User: The target is ferrous iron transport protein A from Cyanophyceae: MKITTSIDELSLGSVGIVAGYSLIYGGYIGKLISKGLIPGTFFVLLNSDLVRGTVQIMLKEKIIILSKPEVNALCIDAATEDNQ

The starting binder is an antibody Fv: VH: QVQLVESGGGVVRPGRSLRLSCAASGFTFSELEMNWVRQAPGKGLEWVAYINRDGYKQYYRDSVKGRFTISRDDSKNTLYLQMNSLRTEDTAVYYCARDVVPTDEPGKAGATMDVWGLGTTVTVSS VL: DIVMTQSPLSLSVTPGEPASISCRSSQSLVNFLDMNQLDWYLQKPGHSPQLLIYLASTRFSGVPDRFSGSGSGTEYTLKISRVEAEDVGVYYCMQRLKRPLTFGQGTKLEIK

Here is the predicted structure of the unmutated complex.
């Protein structure tokens, strides 16, 4: 069963897909959209700071840093079918 | 100064267990994901297992799934491979390798194994 | 599993001459962001593997510029413009598109 997951649960270097947003953090949805993170967008997880809760991701043409509340607002699917 | 040193290899009979260790130094171990890769005598490289930074995700090649367990202890900067129910086909040199995601070039990112350990030899024979 | 096939499996090269190693995958290694998930490693005799090239064509830090990688999709090539004695060893391609990560069989490079 495939479940929508948090971006910080992906493997580093793996591809994720934006699935939607968390309404609990709804005030950050506009920021995510302005950064190009809309449903169906692919990205690579480059790094995360486990202490600060921030992540660095790559879209096709740019690298973005997401703050902890932006991470919490973002719902994603893992793009891997061979998730073992 | 970045270094990975494996230990715990040896000669054992089929069905027995061994625990491999990989001691990391010269970098912040807790920030990086880790792999085990093995090489049978005279053969090529074969990926064995992966563990993410917080240890909650592990992946294994099918031939070792259920028998091997990868783990990490970040307080000791050490990666482990618990190998149970060993078979003769598990005979190999075992390397640990760290993953990095180089990020200094926009549009080019992916995980790669940049530093490998020295290897430890496991021989399973009757 | 993605099968990686290298050719040749062995080659013998006169010092100073070029060498070329091919790697073919059973399926495309291009991800949804158009990146080729293909790495090249060298294992020198008696040593652990060392990274040469990642993302098919990006030279790892400290790797001499006589090494270059190219290719896309299912076909990849590692070239050495002028082989030196220190280049002796076994070269492996590896795919990182999908787990399990898989290697080619290896190509042994020797000096004539």
């Amino acid at each position: 069963m495939k479940i929508t997951t948090s971006i910080d649960e992906l493997s580093l270097g793996s591809v994720g897909i934006v699935a939607g947003y968390s309404l609990i953090y709804g005030g950050y949805i506009g920021k995510l959209i302005s950064k190009g993170l809309i449903p169906g967008t692919f990205f690579v997880l480059l790094n995360s700071d486990l202490v600060r809760g921030t992540v660095q991701i790559m879209l096709k043409e740019k690298i973005i840093i997401l703050s902890k509340p932006e991470v919490n607002a973002l719902c994603i699917d893992a793009a891997t079918e061979d998730n073992q | 100064q970045v270094q990975l040193v494996e230990s715990g290899g040896g000669v054992v009979r089929p069905g027995r267990s061994l625990r491999l260790s990989c001691a990391a130094s010269g970098f912040t171990f807790s920030e990086l994901e880790m792999n085990w890769v093995r090489q049978a005598p005279g053969k090529g490289l074969e990926w064995v297992a992966y563990i993410n930074r917080d240890g909650y995700k592990q992946y294994y090649r099918d031939s070792v799934k259920g028998r091997f367990t990868i783990s990490r202890d970040d307080s000791k900067n050490t990666l482990y491979l618990q190998m149970n129910s060993l078979r003769t086909e598990d005979t190999a040199v075992y390397y640990c390798a760290r993953d990095v995601v180089p990020t200094d070039e926009p549009g080019k990112a992916g995980a790669t194994m940049d530093v490998w350990g020295l290897g430890t030899t496991v021989t399973v024979s009757s | 599993d993605i099968v990686m096939t290298q050719s040749p499996l062995s080659l013998s090269v006169t010092p100073g001459e070029p060498a070329s190693i091919s790697c073919r995958s059973s399926q495309s290694l291009v991800n949804f962001l158009d990146m080729n998930q293909l790495d090249w490693y060298l294992q020198k005799p008696g040593h652990s593997p060392q990274l040469l090239i990642y993302l098919a064509s990006t030279r790892f830090s400290g790797v001499p510029d006589r090494f270059s990688g190219s290719g896309s999709g299912t076909e990849y090539t590692l070239k050495i413009s002028r082989v030196e004695a220190e280049d002796v060893g076994v070269y492996y391609c590896m795919q990182r598109l999908k787990r399990p990560l898989t290697f080619g069989q290896g190509t042994k490079l020797e000096i004539k």

Where do they meet?

Expert: The structures and binding effects are all computed, not measured, and may be mistaken. H: and L: mark the heavy and light chains, unprefixed residues belong to the target, and each chain is numbered sequentially.

H:Glu33, H:Tyr50 and H:Arg53 surround the target loop bearing Ser11 and Leu12. CDR-H3 lies against Leu12 and the strand residues Leu46 and Met58, while CDR-L1 covers a hydrophobic patch including Val15, Phe42 and Val44. This design is our first reference.

User: What does H:E31S do?

Expert: It is predicted to impair binding. H:Glu31, in CDR-H1, only grazes Leu12, and the serine mutant has no reliable pose, so the contacts leave the loss unexplained.

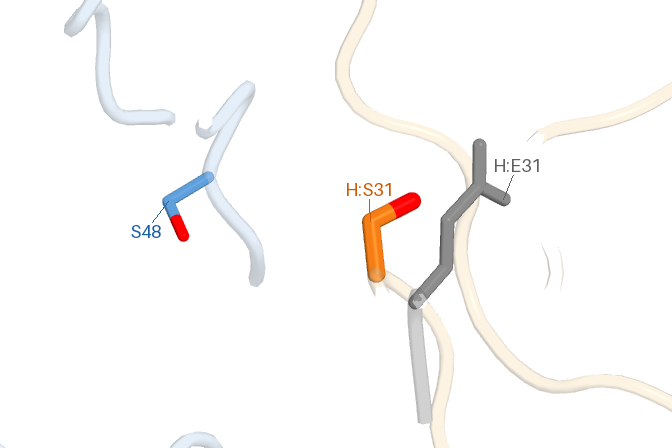
H:E31S beside target Ser48, with the old side chain gray, the new one orange and the target blue. These views use one predicted model apiece and draw its polar contacts as dashes; the description keeps to bonds found in a majority of the models.

User: And L:R99I, in CDR-L3?

Expert: This swap is expected to reduce affinity. L:Arg99 lightly touches Ser11, Asp82 and Gln84. Isoleucine may suit these polar, acidic surroundings less well, though the mutant cannot be placed with confidence.

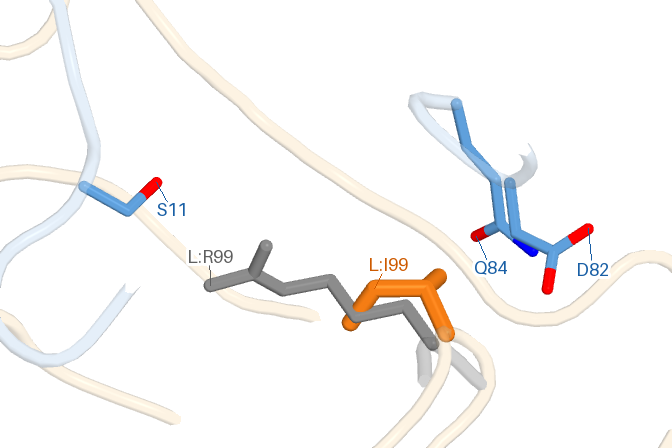
L:R99I laid onto the reference pose, with target Ser11, Asp82 and Gln84.

User: What about its neighbor, L:K98Q?

Expert: The mutant is expected to be a weaker binder. L:Lys98 sits at the edge of Glu81 and Asp82. Glutamine lacks the positive charge, perhaps costing a loose attraction, but its placement is uncertain.

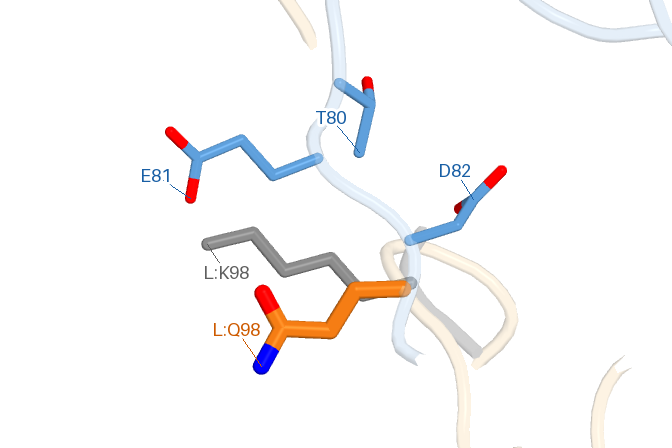
L:K98Q with target Thr80, Glu81 and Asp82.

User: How does H:A109V fare?

Expert: It is predicted to destabilize the complex, so the start remains the reference. H:Ala109, in CDR-H3, rests against Met58. A branched valine might crowd that spot, although there is no dependable pose to confirm it.

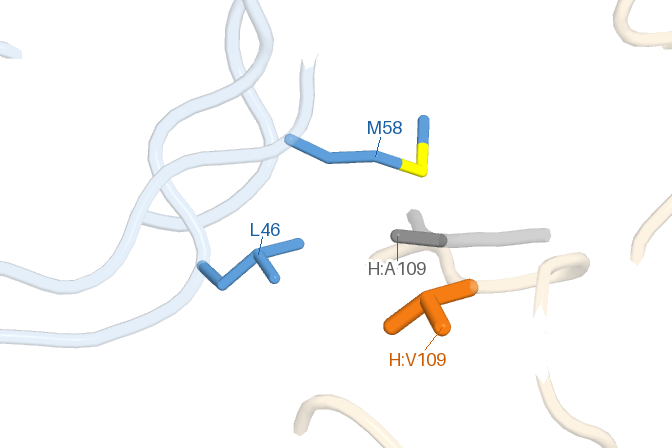
H:A109V laid onto the reference pose, with target Leu46 and Met58.

User: What happens with H:N52R?

Expert: It is expected to enhance affinity greatly, and this mutant becomes the reference. H:Asn52, in CDR-H2, has no steady contact with the target. The longer arginine lies against Glu9, hydrogen-bonds to its backbone and forms a salt bridge with Glu81, so reach and positive charge probably both help.

Nearby, H:Arg53 trades its hydrogen bond to the Ser48 backbone for one to the Leu10 backbone, and H:Lys57 loses its bond to the Glu9 backbone.

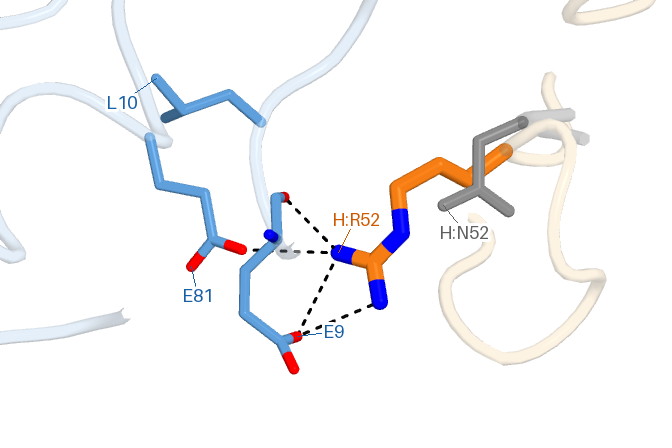
H:N52R with target Glu9, Leu10 and Glu81.

User: And H:A109S on that background?

Expert: It is predicted to impair binding. Alanine here touches both Val44 and Met58, whereas serine keeps only Met58. L:Leu33 and L:Asp34 gain contacts with Lys60, apparently without making up the difference. Together with the valine result, this suggests a spot suited to a side chain both small and nonpolar.

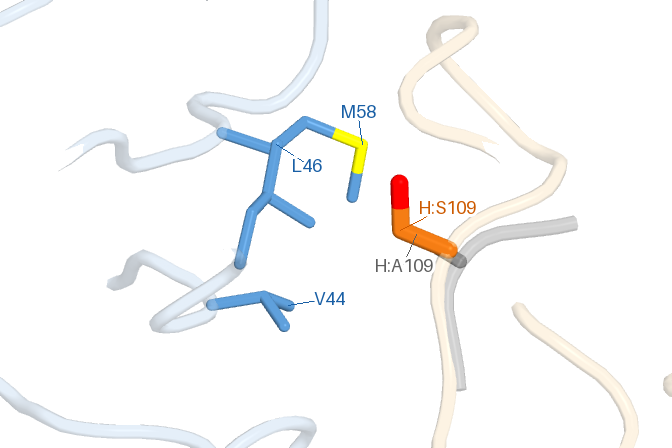
H:A109S with target Val44, Leu46 and Met58.

User: What does H:L32M do?

Expert: The swap is expected to reduce affinity. H:Leu32, in CDR-H1, brushes Leu12, while methionine makes no lasting contact. L:Arg99 gains a hydrogen bond to the Glu81 backbone, so the contacts offer little explanation. Leucine may help support its own loop.

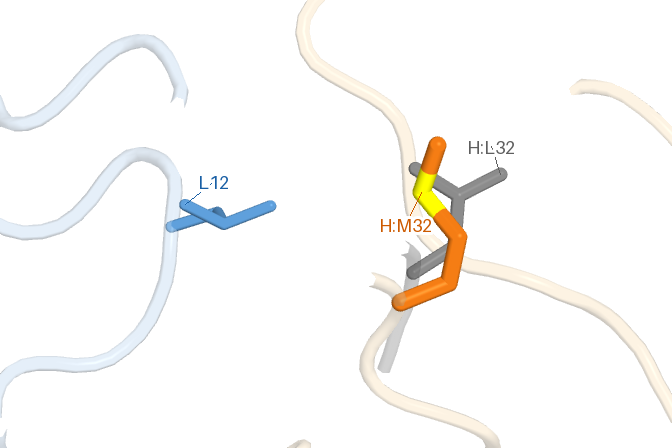
H:L32M with target Leu12.

User: How about H:G110L together with L:K98D?

Expert: This mutant is expected to be a much weaker binder. H:Gly110 just reaches Gly13 and L:Lys98 just reaches Asn83, but neither replacement holds a steady contact. Elsewhere, H:Glu31 settles against Leu50 and approaches the like-charged Asp49.

Leucine could distort CDR-H3, and aspartate could be repelled by the target's acidic tail, consistent with the glutamine result. The two effects cannot be separated.

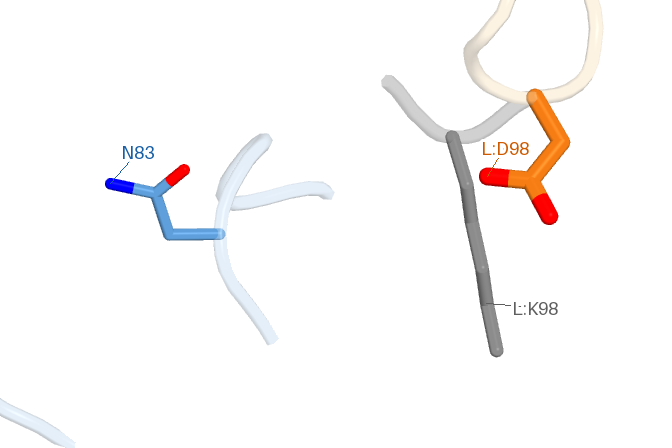
L:K98D with target Asn83.

User: And H:R52D with H:R53Y?

Expert: The pair is predicted to destabilize the complex severely. In the reference, H:Arg52 engages Glu9 and Glu81, while H:Arg53 bonds to the Leu10 backbone and leans on Leu12. No trustworthy pose emerges for the mutant. Aspartate near those glutamates is plausibly unfavorable, but either swap could contribute.

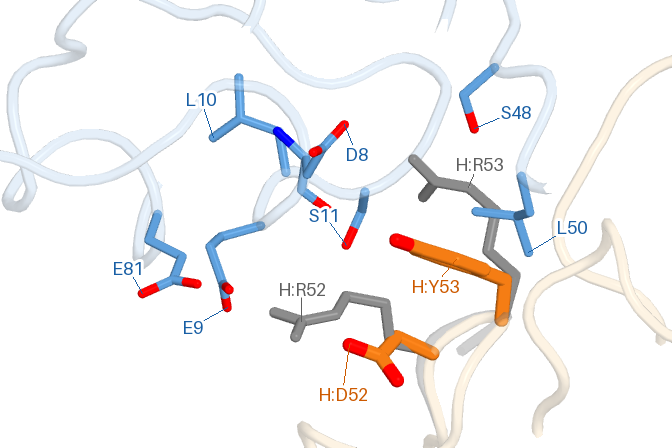
H:R52D and H:R53Y laid onto the reference pose, with target residues including Glu9, Leu10 and Glu81.

User: What is the effect of L:R96S?

Expert: It is predicted to impair binding greatly. L:Arg96, in CDR-L3, makes only glancing contact with Gln84, and the mutant's pose is unresolved. So faint a contact does not explain so large an effect.

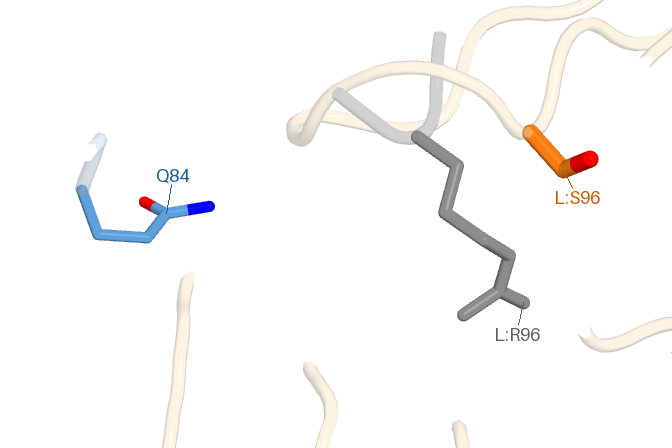
L:R96S with target Gln84.

User: What about H:R53P?

Expert: That swap is expected to reduce affinity. Arginine's hydrogen bond to the Leu10 backbone and its contact with Leu12 disappear, and the antibody adopts a different pose, with proline against Tyr25. This suggests that H:Arg53 helps position the binder on the target loop.

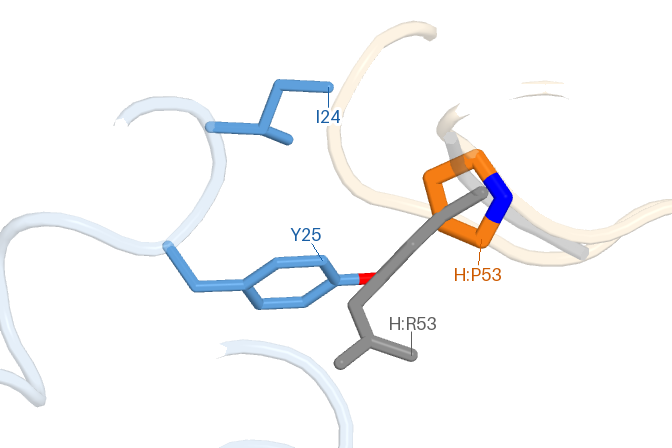
H:R53P with target Ile24 and Tyr25, the reference binder laid onto the new pose.

User: And L:R96G?

Expert: The mutant is expected to be a far weaker binder, leaving the H:N52R design as the reference. Glycine removes the side chain that skims Gln84, and the complex cannot be modelled confidently. Since serine fares similarly, arginine may support the loop's shape or supply useful charge.

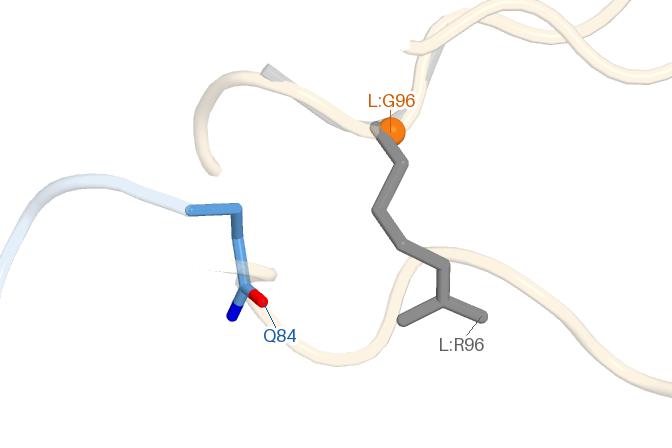
L:R96G laid onto the reference pose, with target Gln84.

User: How does H:P106K fare?

Expert: It is predicted to improve binding and joins H:N52R in the reference. H:Pro106 sits against Glu61, which lysine only grazes, with no salt bridge. Meanwhile H:Val101 gains contacts with Gly13 and Leu46, H:Tyr59 hydrogen-bonds to Asp82, and H:Ala109 leaves Met58. Replacing the rigid proline may let CDR-H3 settle differently.

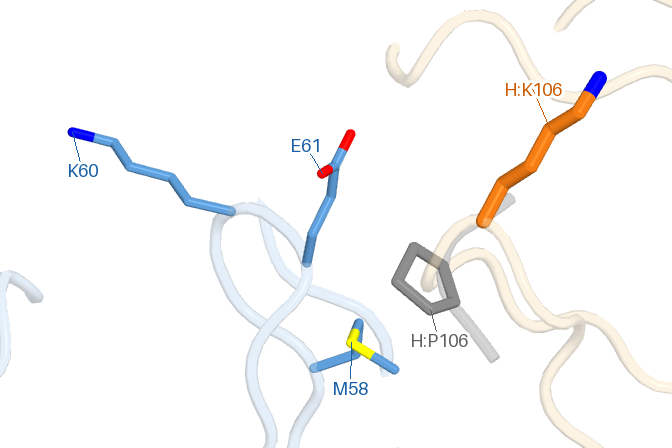
H:P106K with target Met58, Lys60 and Glu61.

User: What about H:Y59E with L:L33I?

Expert: Together they are predicted to stabilize the complex, and both enter the reference. L:Ile33 covers Val15 and Phe42, as leucine does. H:Glu59 gives up tyrosine's hydrogen bond to Asp82 and puts a like charge beside it, while H:Glu31 nears Asp49. These contacts do not explain the gain, and neither swap can be credited alone.

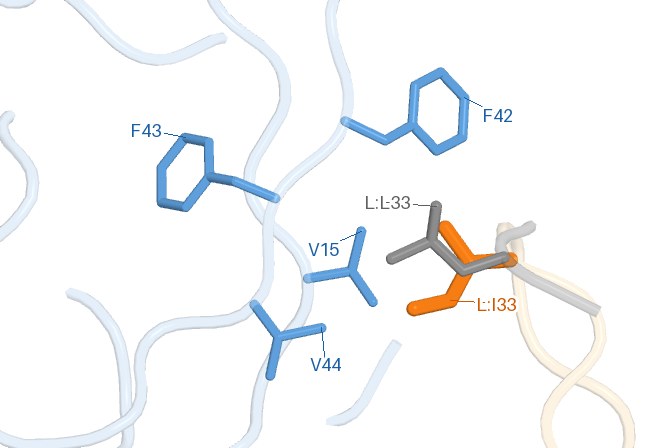
L:L33I with target Val15, Phe42, Phe43 and Val44.

User: What does L:R96S do in this reference?

Expert: It is expected to reduce affinity sharply, so arginine stays. Neither residue steadily touches the target here, and the mutant even gains contacts from H:Ala109 to Met58, L:Asn31 to Val15 and L:Phe32 to Ala79. As with the earlier serine and glycine mutants, an indirect role for L:Arg96 seems likely.

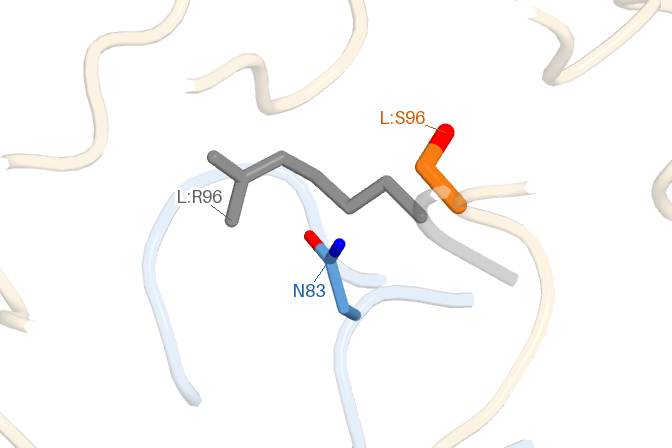
L:R96S with target Asn83.

User: Which design ranks highest overall?

Expert: The mutant carrying H:N52R, H:Y59E, H:P106K and L:L33I is expected to be a much stronger binder than the start, and its interface is modelled with confidence.

Its sequence is: VH: QVQLVESGGGVVRPGRSLRLSCAASGFTFSELEMNWVRQAPGKGLEWVAYIRRDGYKQEYRDSVKGRFTISRDDSKNTLYLQMNSLRTEDTAVYYCARDVVPTDEKGKAGATMDVWGLGTTVTVSS VL: DIVMTQSPLSLSVTPGEPASISCRSSQSLVNFIDMNQLDWYLQKPGHSPQLLIYLASTRFSGVPDRFSGSGSGTEYTLKISRVEAEDVGVYYCMQRLKRPLTFGQGTKLEIK

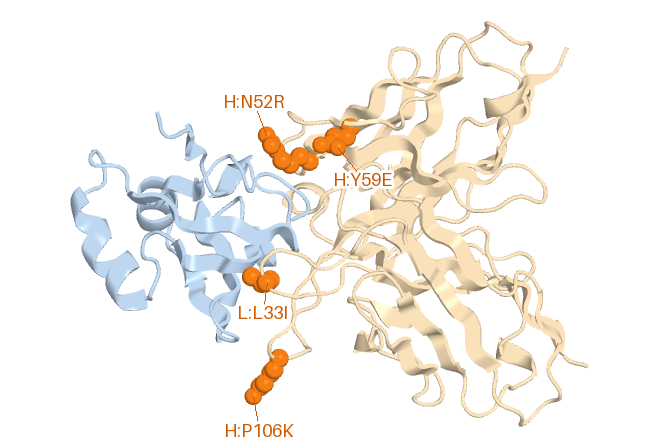
The whole final complex, with the target pale blue, the binder pale orange and side chains that differ from the start as orange spheres.

User: So what does this target want from a binder?

Expert: The predictions favor long, positively charged hydrogen-bond donors in CDR-H2. H:Arg52, the largest gain, bonds to the Glu9 backbone, and H:Arg53 to the backbones of Asp8 and Leu10. In the final model, H:Lys57 supplies the salt bridges to Glu81 and Asp82. Polar groups also hold the adjoining loop, with H:Tyr50 and L:Arg99 bonding to Ser11 and H:Glu33 to the Leu12 backbone.

On the strands, the models favor nonpolar contact: H:Val101 and H:Thr103 against Leu46, a small H:Ala109 against Val44, and L:Phe32 with L:Ile33 over Phe42. They also prefer H:Lys106 to proline.

They disfavor valine or serine in place of H:Ala109, proline in place of H:Arg53, and the tested replacements of the basic L:Arg96, L:Lys98 and L:Arg99, however sparse their contacts. Charge alone is not a sufficient guide, since H:Glu31 outranks serine and the top design tolerates H:Glu59 beside Asp82.